The target is a B box-type domain-containing protein from Thermoproteaceae.

Target sequence: MKCEICLINEASRVCRICGRHVCLDDYDEGRGICSICSSTLCYICGERLAVSLCARCGKPICRVHSVRVGLIRYCLNCAKELGVLKQPSHQSTGIPQ

Starting binder sequence: WERSFKELLKYGDYNIQDAYQLRIMARKVLRAKREGDKKLYEEYRKKFIEKANKFPKYQAEEILEIMEKALNQ

Structure prediction before any mutation:
Amino acid sequence: MKCEICLINEASRVCRICGRHVCLDDYDEGRGICSICSSTLCYICGERLAVSLCARCGKPICRVHSVRVGLIRYCLNCAKELGVLKQPSHQSTGIPQ
Amino acid sequence: WERSFKELLKYGDYNIQDAYQLRIMARKVLRAKREGDKKLYEEYRKKFIEKANKFPKYQAEEILEIMEKALNQ
């Protein structure tokens, strides 16, 4: 059976998240997942596949842990730093010494 | 390749899993070229192009341009 990622090598493993049959070159033995899942799990929760990369930090984020602004998404951490979250803004007008 | 690819994903409406499959395949193409494995290079390059062309036309054109630039270095 052909690897569903590289499309060339013999598949010998099955990803526990997406069910892809993949070759050993495209499989993380320690986590039991394929290279697509290991690269695209949300960096915040590690449980959901990303729907985009954060436009600021570039890390993979799922729909739950991101904020959509127009055509792009920010992760919750970058959204907080940029002030685009729905939560009440935390206003700081001075620098504590 | 990697930096240009990430910029495409930040601002495009790409399917992330399909795009990362292409990233994985691109790494295999570049590795085979670096190692001098011409047969494997041609096989991976063929599959990369086939997968890239399954993306919408505008996305496929950007992806293939970035790969061509990387291969010519």

All structures and binding effects described here are computed predictions, not measurements.

## Q17L

Binder Gln17, in helix 2, packs against target Ile36 and hydrogen-bonds to the backbone of target Ala50. Mutant Q17L behaves as a poorer binder in the prediction. Leucine keeps the Ile36 contact but cannot form the hydrogen bond, a plausible cost, and binder Ile16 loses touch with target Val51. The parent sequence is unchanged.

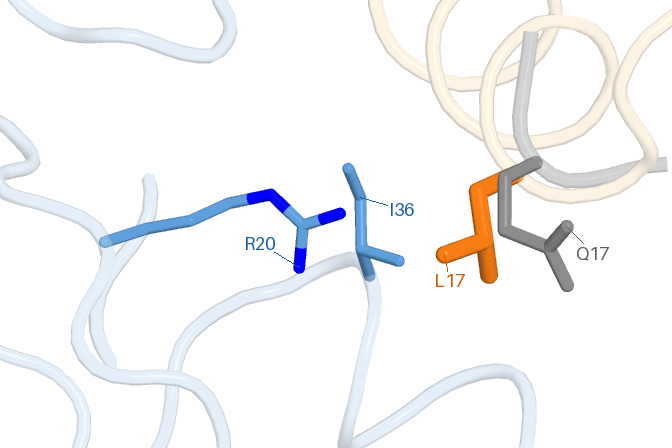
Q17L near target Arg20 and Ile36, with the old binder overlaid on the new pose; the old side chain is gray, the new one orange and the target's residues blue. The close-ups each come from a single predicted structure, whose polar contacts are dashed; the description keeps to bonds found in a majority of the models.

## Y44R

Binder Tyr44, in helix 3, rests on target Cys6 and Ile8 and hydrogen-bonds to target Asn9. Introducing Y44R should tighten binding, according to the model. Arginine retains only the Ile8 contact, and binder Lys28 parts from target Cys6, so the contacts do not explain the gain. This mutant becomes the parent sequence.

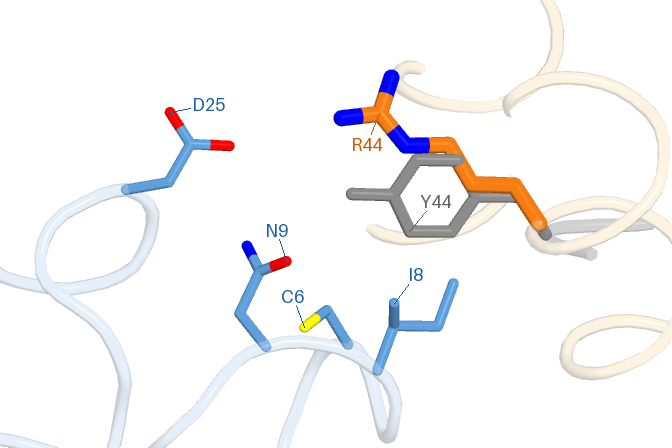
Y44R with target Cys6, Ile8, Asn9 and Asp25.

## K6S+K69E

Binder Lys6, in helix 1, lies against target Leu53, while Lys69, in helix 4, makes no lasting contact. The double mutant is predicted to bind less well and is set aside. Neither new residue engages the target, and binder Ile16 loses target Val51. Reduced packing or the shift toward negative charge could be responsible.

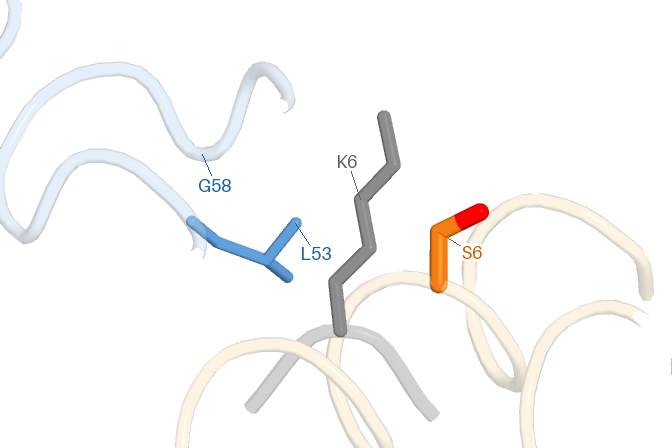
K6S with target Leu53 and Gly58.

## Y20W+M25F

In binder helix 2, Tyr20 covers target Ser39, Thr40 and Leu53, and Met25 grazes target Ile5, Cys6 and Leu7. The computed verdict on Y20W+M25F is strongly destabilizing for binding. The mutant cannot be placed reliably on the target, so its contacts are unknown. Two bulkier side chains may overcrowd this face of the helix. Neither is kept.

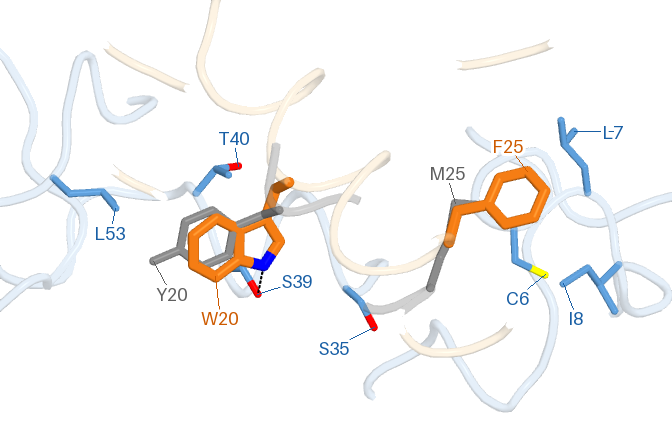
Y20W+M25F with target Cys6, Leu7, Ile8, Ser35, Ser39, Thr40 and Leu53.

## K6S+E43L

Binder Lys6 touches target Leu53, and binder Glu43, in helix 3, packs against target Ile8. The K6S+E43L change seems to help predicted binding, and both mutations enter the parent sequence. Ser6 again makes no stable contact, while Leu43 stays on Ile8. Leucine is a more natural partner for isoleucine than a charged glutamate is. Since K6S also appears in a poorer mutant, E43L is the likelier contributor, though it is never tested alone.

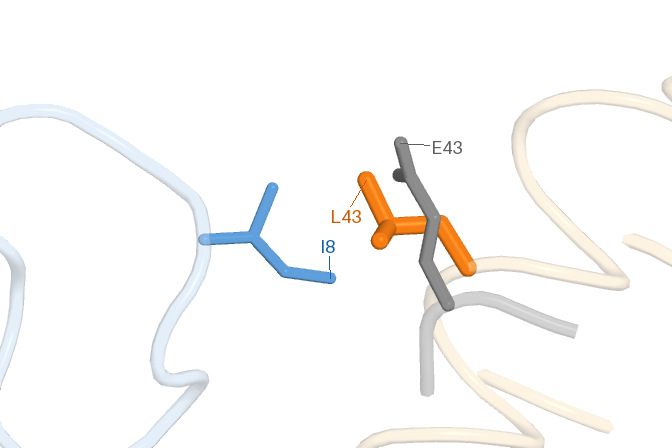
E43L beside target Ile8.

## L9P+K10E

In binder helix 1, Leu9 packs against target Leu53, and Lys10 brushes target Leu53, Arg56 and Gly58. Mutant L9P+K10E is modelled as a compromised binder and is dropped. Neither replacement holds on to the target. Proline removes a hydrophobic contact and may disturb the helix, but its effect cannot be separated from the neighboring charge reversal.

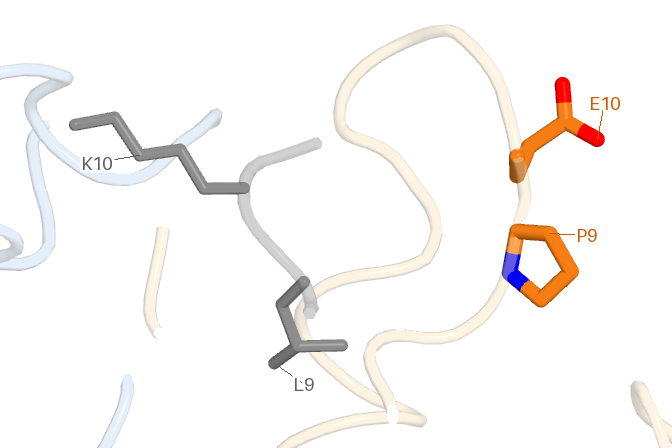
L9P+K10E, with the old binder overlaid on the new pose and no target residue near enough to draw.

## Q17M+R44W

In the current parent sequence, Gln17 rests on target Ile36 and Arg44 on target Ile8. Adding Q17M+R44W is expected to make binding much weaker, and the pair is discarded. No trustworthy bound arrangement emerges. Both mutations exchange a polar side chain for a hydrophobic one, and either could be the cause.

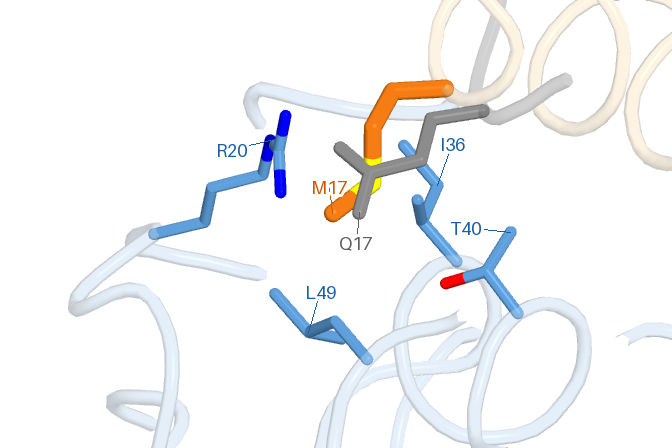
Q17M with target Arg20, Ile36, Thr40 and Leu49.

## L9I

Binder Leu9 meets target Leu53. The L9I mutant probably binds more weakly, by the prediction, so leucine stays. Isoleucine still touches Leu53, leaving no lost contact to blame. Its branch next to the backbone may fit less comfortably in the helix or against the target.

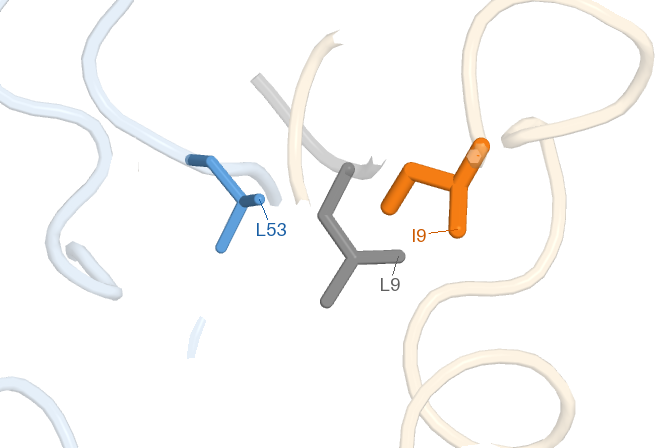
L9I beside target Leu53.

## Q17S

Binder Gln17 lies against target Ile36. For Q17S, the calculation points to a large loss of binding, and the mutation is not retained. Serine only skims target Arg20 and Ile36. It is polar, like glutamine, but apparently too short to fill the space.

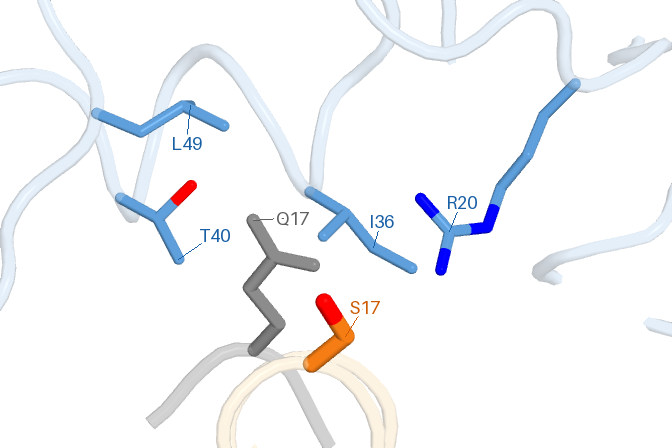
Q17S with target Arg20, Ile36, Thr40 and Leu49.

## Y20R

Binder Tyr20 packs against Ser39 and Thr40 in a target helix. The Y20R change appears to hurt predicted binding badly and is rejected. Arginine hydrogen-bonds to the Ser39 backbone but gives up the packing. A polar link at the end of a flexible chain seems a poor substitute for a broad, rigid ring.

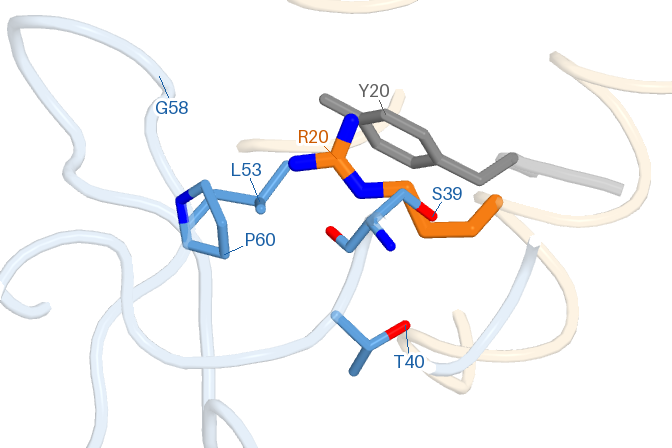
Y20R with target Ser39, Thr40, Leu53, Gly58 and Pro60.

## Q17R+K47R

Binder Gln17 touches target Ile36. Binder Lys47, in helix 3, packs against target Leu7 and Ile8, close to the like charge of target Lys2. Mutant Q17R+K47R behaves as a far poorer binder in the model and is not adopted.

Arg47 preserves the lysine's contacts and adds a hydrogen bond to the Leu7 backbone. Arg17 packs against target Ile36 and Leu49 but brings a positive charge near target Arg20. This new repulsion is a reasonable suspect, although the pair does not isolate it.

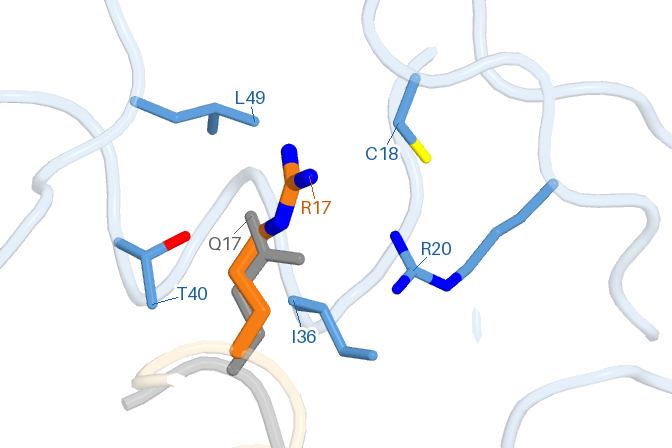
Q17R with target Cys18, Arg20, Ile36, Thr40 and Leu49.

## Q21L+L43F

Binder Gln21, in helix 2, hydrogen-bonds to the backbone of target Glu4 and Ile5 and packs against target Ile5 and Ile36. Binder Leu43 sits on target Ile8. Introducing Q21L+L43F should weaken binding greatly, the model suggests, so the parent sequence stands.

Leu21 keeps the packing without the hydrogen bonds, and Phe43 reaches target Leu7 as well as Ile8. Binder Ile16 and Gln17 gain contacts around target Thr40. However, binder Lys28 and Arg31 lose their salt bridges to target Asp25, and binder Arg44 leaves Ile8. The added packing apparently fails to repay the lost polar anchors.

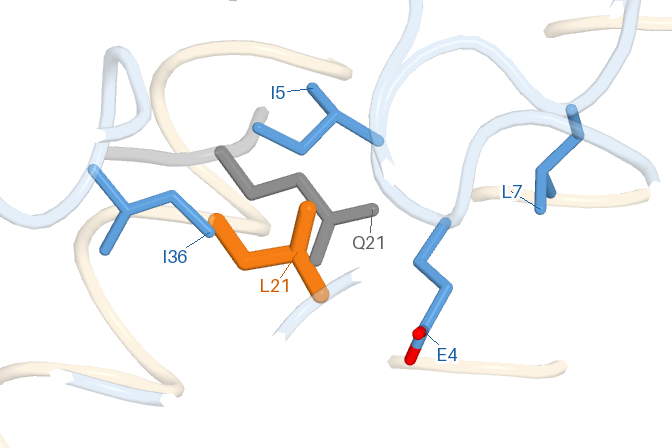
Q21L with target Glu4, Ile5, Leu7 and Ile36.

## K10F+K28H

Binder Lys10 lightly touches target Leu53, Arg56 and Gly58, while binder Lys28, in helix 2, forms salt bridges with target Asp25 and Asp26. The K10F+K28H mutant is predicted to bind much worse and goes no further.

Phe10 finds no stable partner, and His28 keeps only a hydrogen bond to Asp26. Binder Arg31 also loses target Asp25, and binder Lys47 loses target Leu7. Histidine, shorter and mostly uncharged, is probably a poor match for two aspartates, though K10F may contribute.

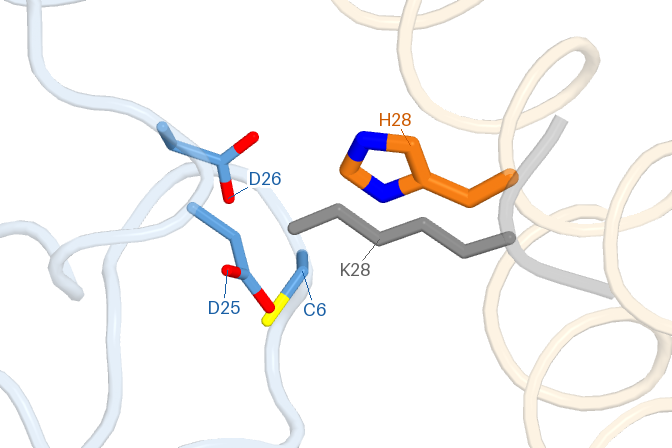
K28H with target Cys6, Asp25 and Asp26.

## K10Q+I16M

Binder Lys10 sits loosely by target Leu53, Arg56 and Gly58, and binder Ile16, in helix 2, packs against Ser52 and Leu53 on a target strand. The computed effect of K10Q+I16M is destabilizing for binding, and neither mutation is kept. Gln10 grazes target Leu53, Ala55 and Ile72, while Met16 shifts onto target Ala50, Val51 and Ser52. The contacts offer no clear explanation, although methionine's flexibility may carry a cost.

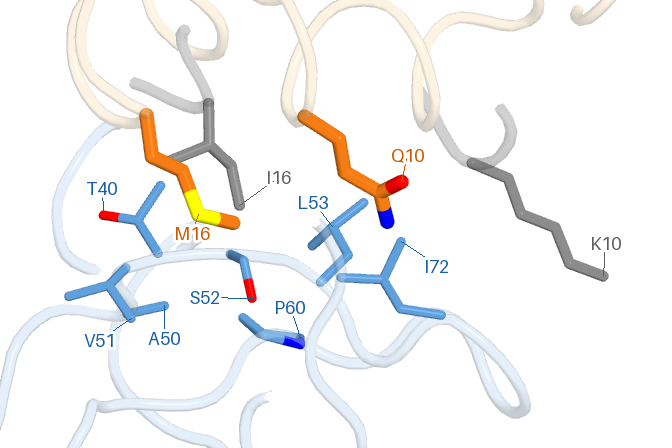
K10Q+I16M with target Thr40, Ala50, Val51, Ser52, Leu53, Pro60 and Ile72.

## Q17V

Binder Gln17 packs against target Ile36. The Q17V change seems to do considerable harm to predicted binding, so glutamine remains. Valine still reaches Ile36, which suggests that this contact alone is insufficient. Taken with the leucine and serine mutants, the result implies that both length and a neutral polar tip matter here.

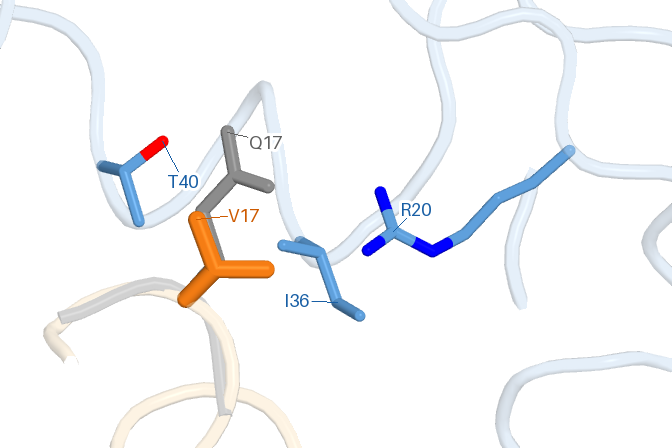
Q17V with target Arg20, Ile36 and Thr40, the old binder overlaid on the new pose.

## Y20I

Binder Tyr20 spans target Ser39 and Thr40. Mutant Y20I is modelled as a severely compromised binder and is set aside. Isoleucine touches only Thr40. Hydrophobic character alone seems unable to replace the reach and flat surface of tyrosine.

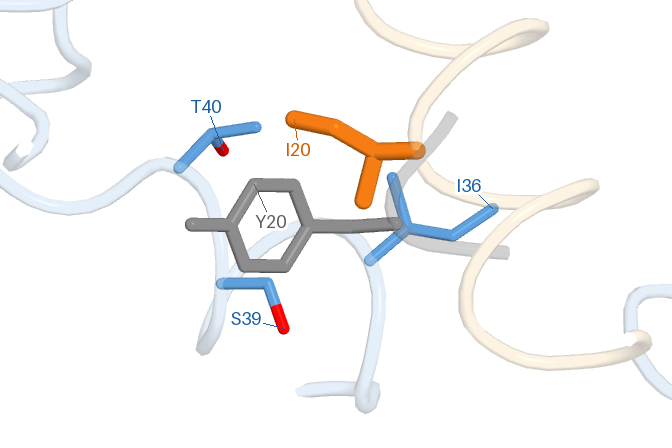
Y20I with target Ile36, Ser39 and Thr40.

## L9F+Q21A

Binder Leu9 contacts target Leu53. Binder Gln21 bonds to the backbone of target Glu4 and Ile5 and rests on target Ile5 and Ile36. Adding L9F+Q21A is expected to loosen binding, and the parent sequence is retained. Phe9 has no lasting contact, and Ala21 keeps only Ile36, although binder Gln17 gains packing against target Thr40. Losses at either mutated position could account for the decline.

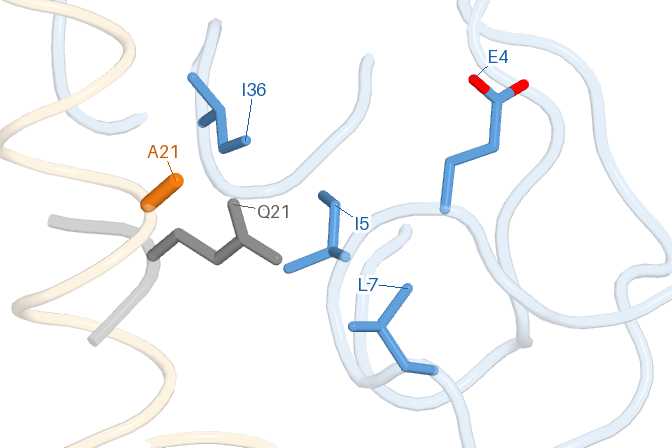
Q21A with target Glu4, Ile5, Leu7 and Ile36.

## Q17R+Y20Q

Binder Gln17 and Tyr20 lie along the same target helix, the first on Ile36 and the second on Ser39 and Thr40. The Q17R+Y20Q mutant probably binds far less well, by the calculation, and is discarded. Arg17 keeps Ile36 but again approaches the positive charge of target Arg20. Gln20 trades the ring's packing for a hydrogen bond to the Ser39 backbone, much as arginine does at that position. Both changes plausibly cost something.

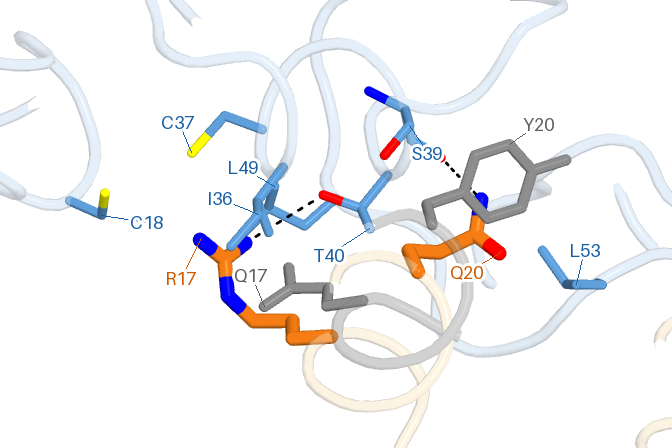
Q17R+Y20Q with target Cys18, Ile36, Cys37, Ser39, Thr40, Leu49 and Leu53.

## A26L+Y41F

Binder Ala26, in helix 2, and Tyr41, in helix 3, make no persistent contact with the target. The predicted verdict on A26L+Y41F is stabilizing for binding, and the mutant becomes the parent sequence. Neither new residue engages the target, but binder Ile16 now packs against target Thr40, and binder Gln17 hydrogen-bonds to it. The effect is presumably indirect, perhaps through packing within the binder that adjusts helix 2. The two mutations cannot be credited separately.

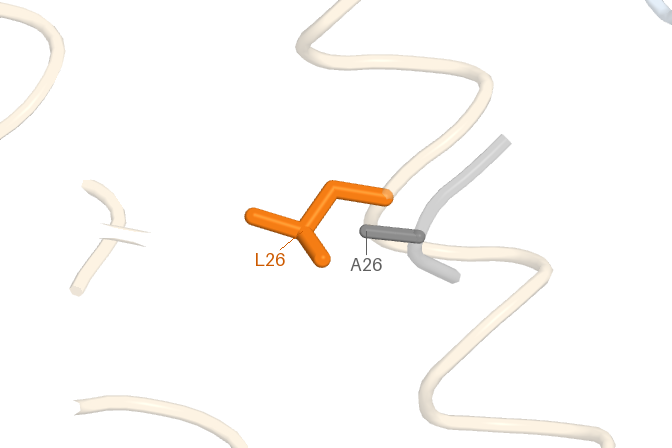
A26L, with no target residue near enough to draw.

## The resulting design

The best design carries K6S+A26L+Y41F+E43L+Y44R. It is predicted to bind far better than the starting sequence, with a confidently modelled interface.

Final binder sequence: WERSFSELLKYGDYNIQDAYQLRIMLRKVLRAKREGDKKLFELRRKKFIEKANKFPKYQAEEILEIMEKALNQ

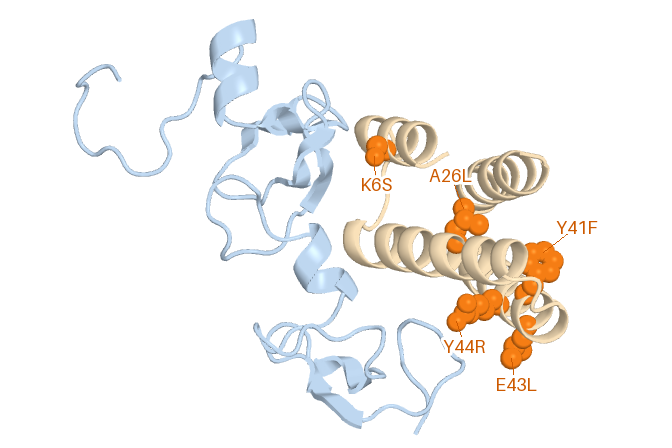
The whole final complex, with the target pale blue, the binder pale orange and the side chains that differ from the start shown as orange spheres.

The predictions favor keeping the interface face of binder helix 2 intact. Position 17 suits glutamine, which in the final model packs against target Ile36 and Leu49 and hydrogen-bonds to Thr40 and the Ala50 backbone. Position 20 suits tyrosine, laid across target Ser39, Thr40 and Leu53. Evidence from paired mutations also favors Gln21 for the backbone of target Glu4 and Ile5, and Lys28 for target Asp25 and Asp26.

Around these anchors, the models favor aliphatic packing: binder Leu9 on target Leu53, Ile16 on target Thr40, Val51 and Ser52, and Ile24 on target Ser35 and Ile36. In binder helix 3, Leu43 and the long side chains of Arg44 and Lys47 gather around target Ile8.

The predictions argue against short or purely hydrophobic residues at binder position 17, positive charge near target Arg20, replacing the binder's tyrosine at position 20, and giving up the backbone hydrogen bonds or the Lys28 salt bridges. The predicted gains all come from mutants that leave these anchors alone and alter the edge of the interface or positions outside it.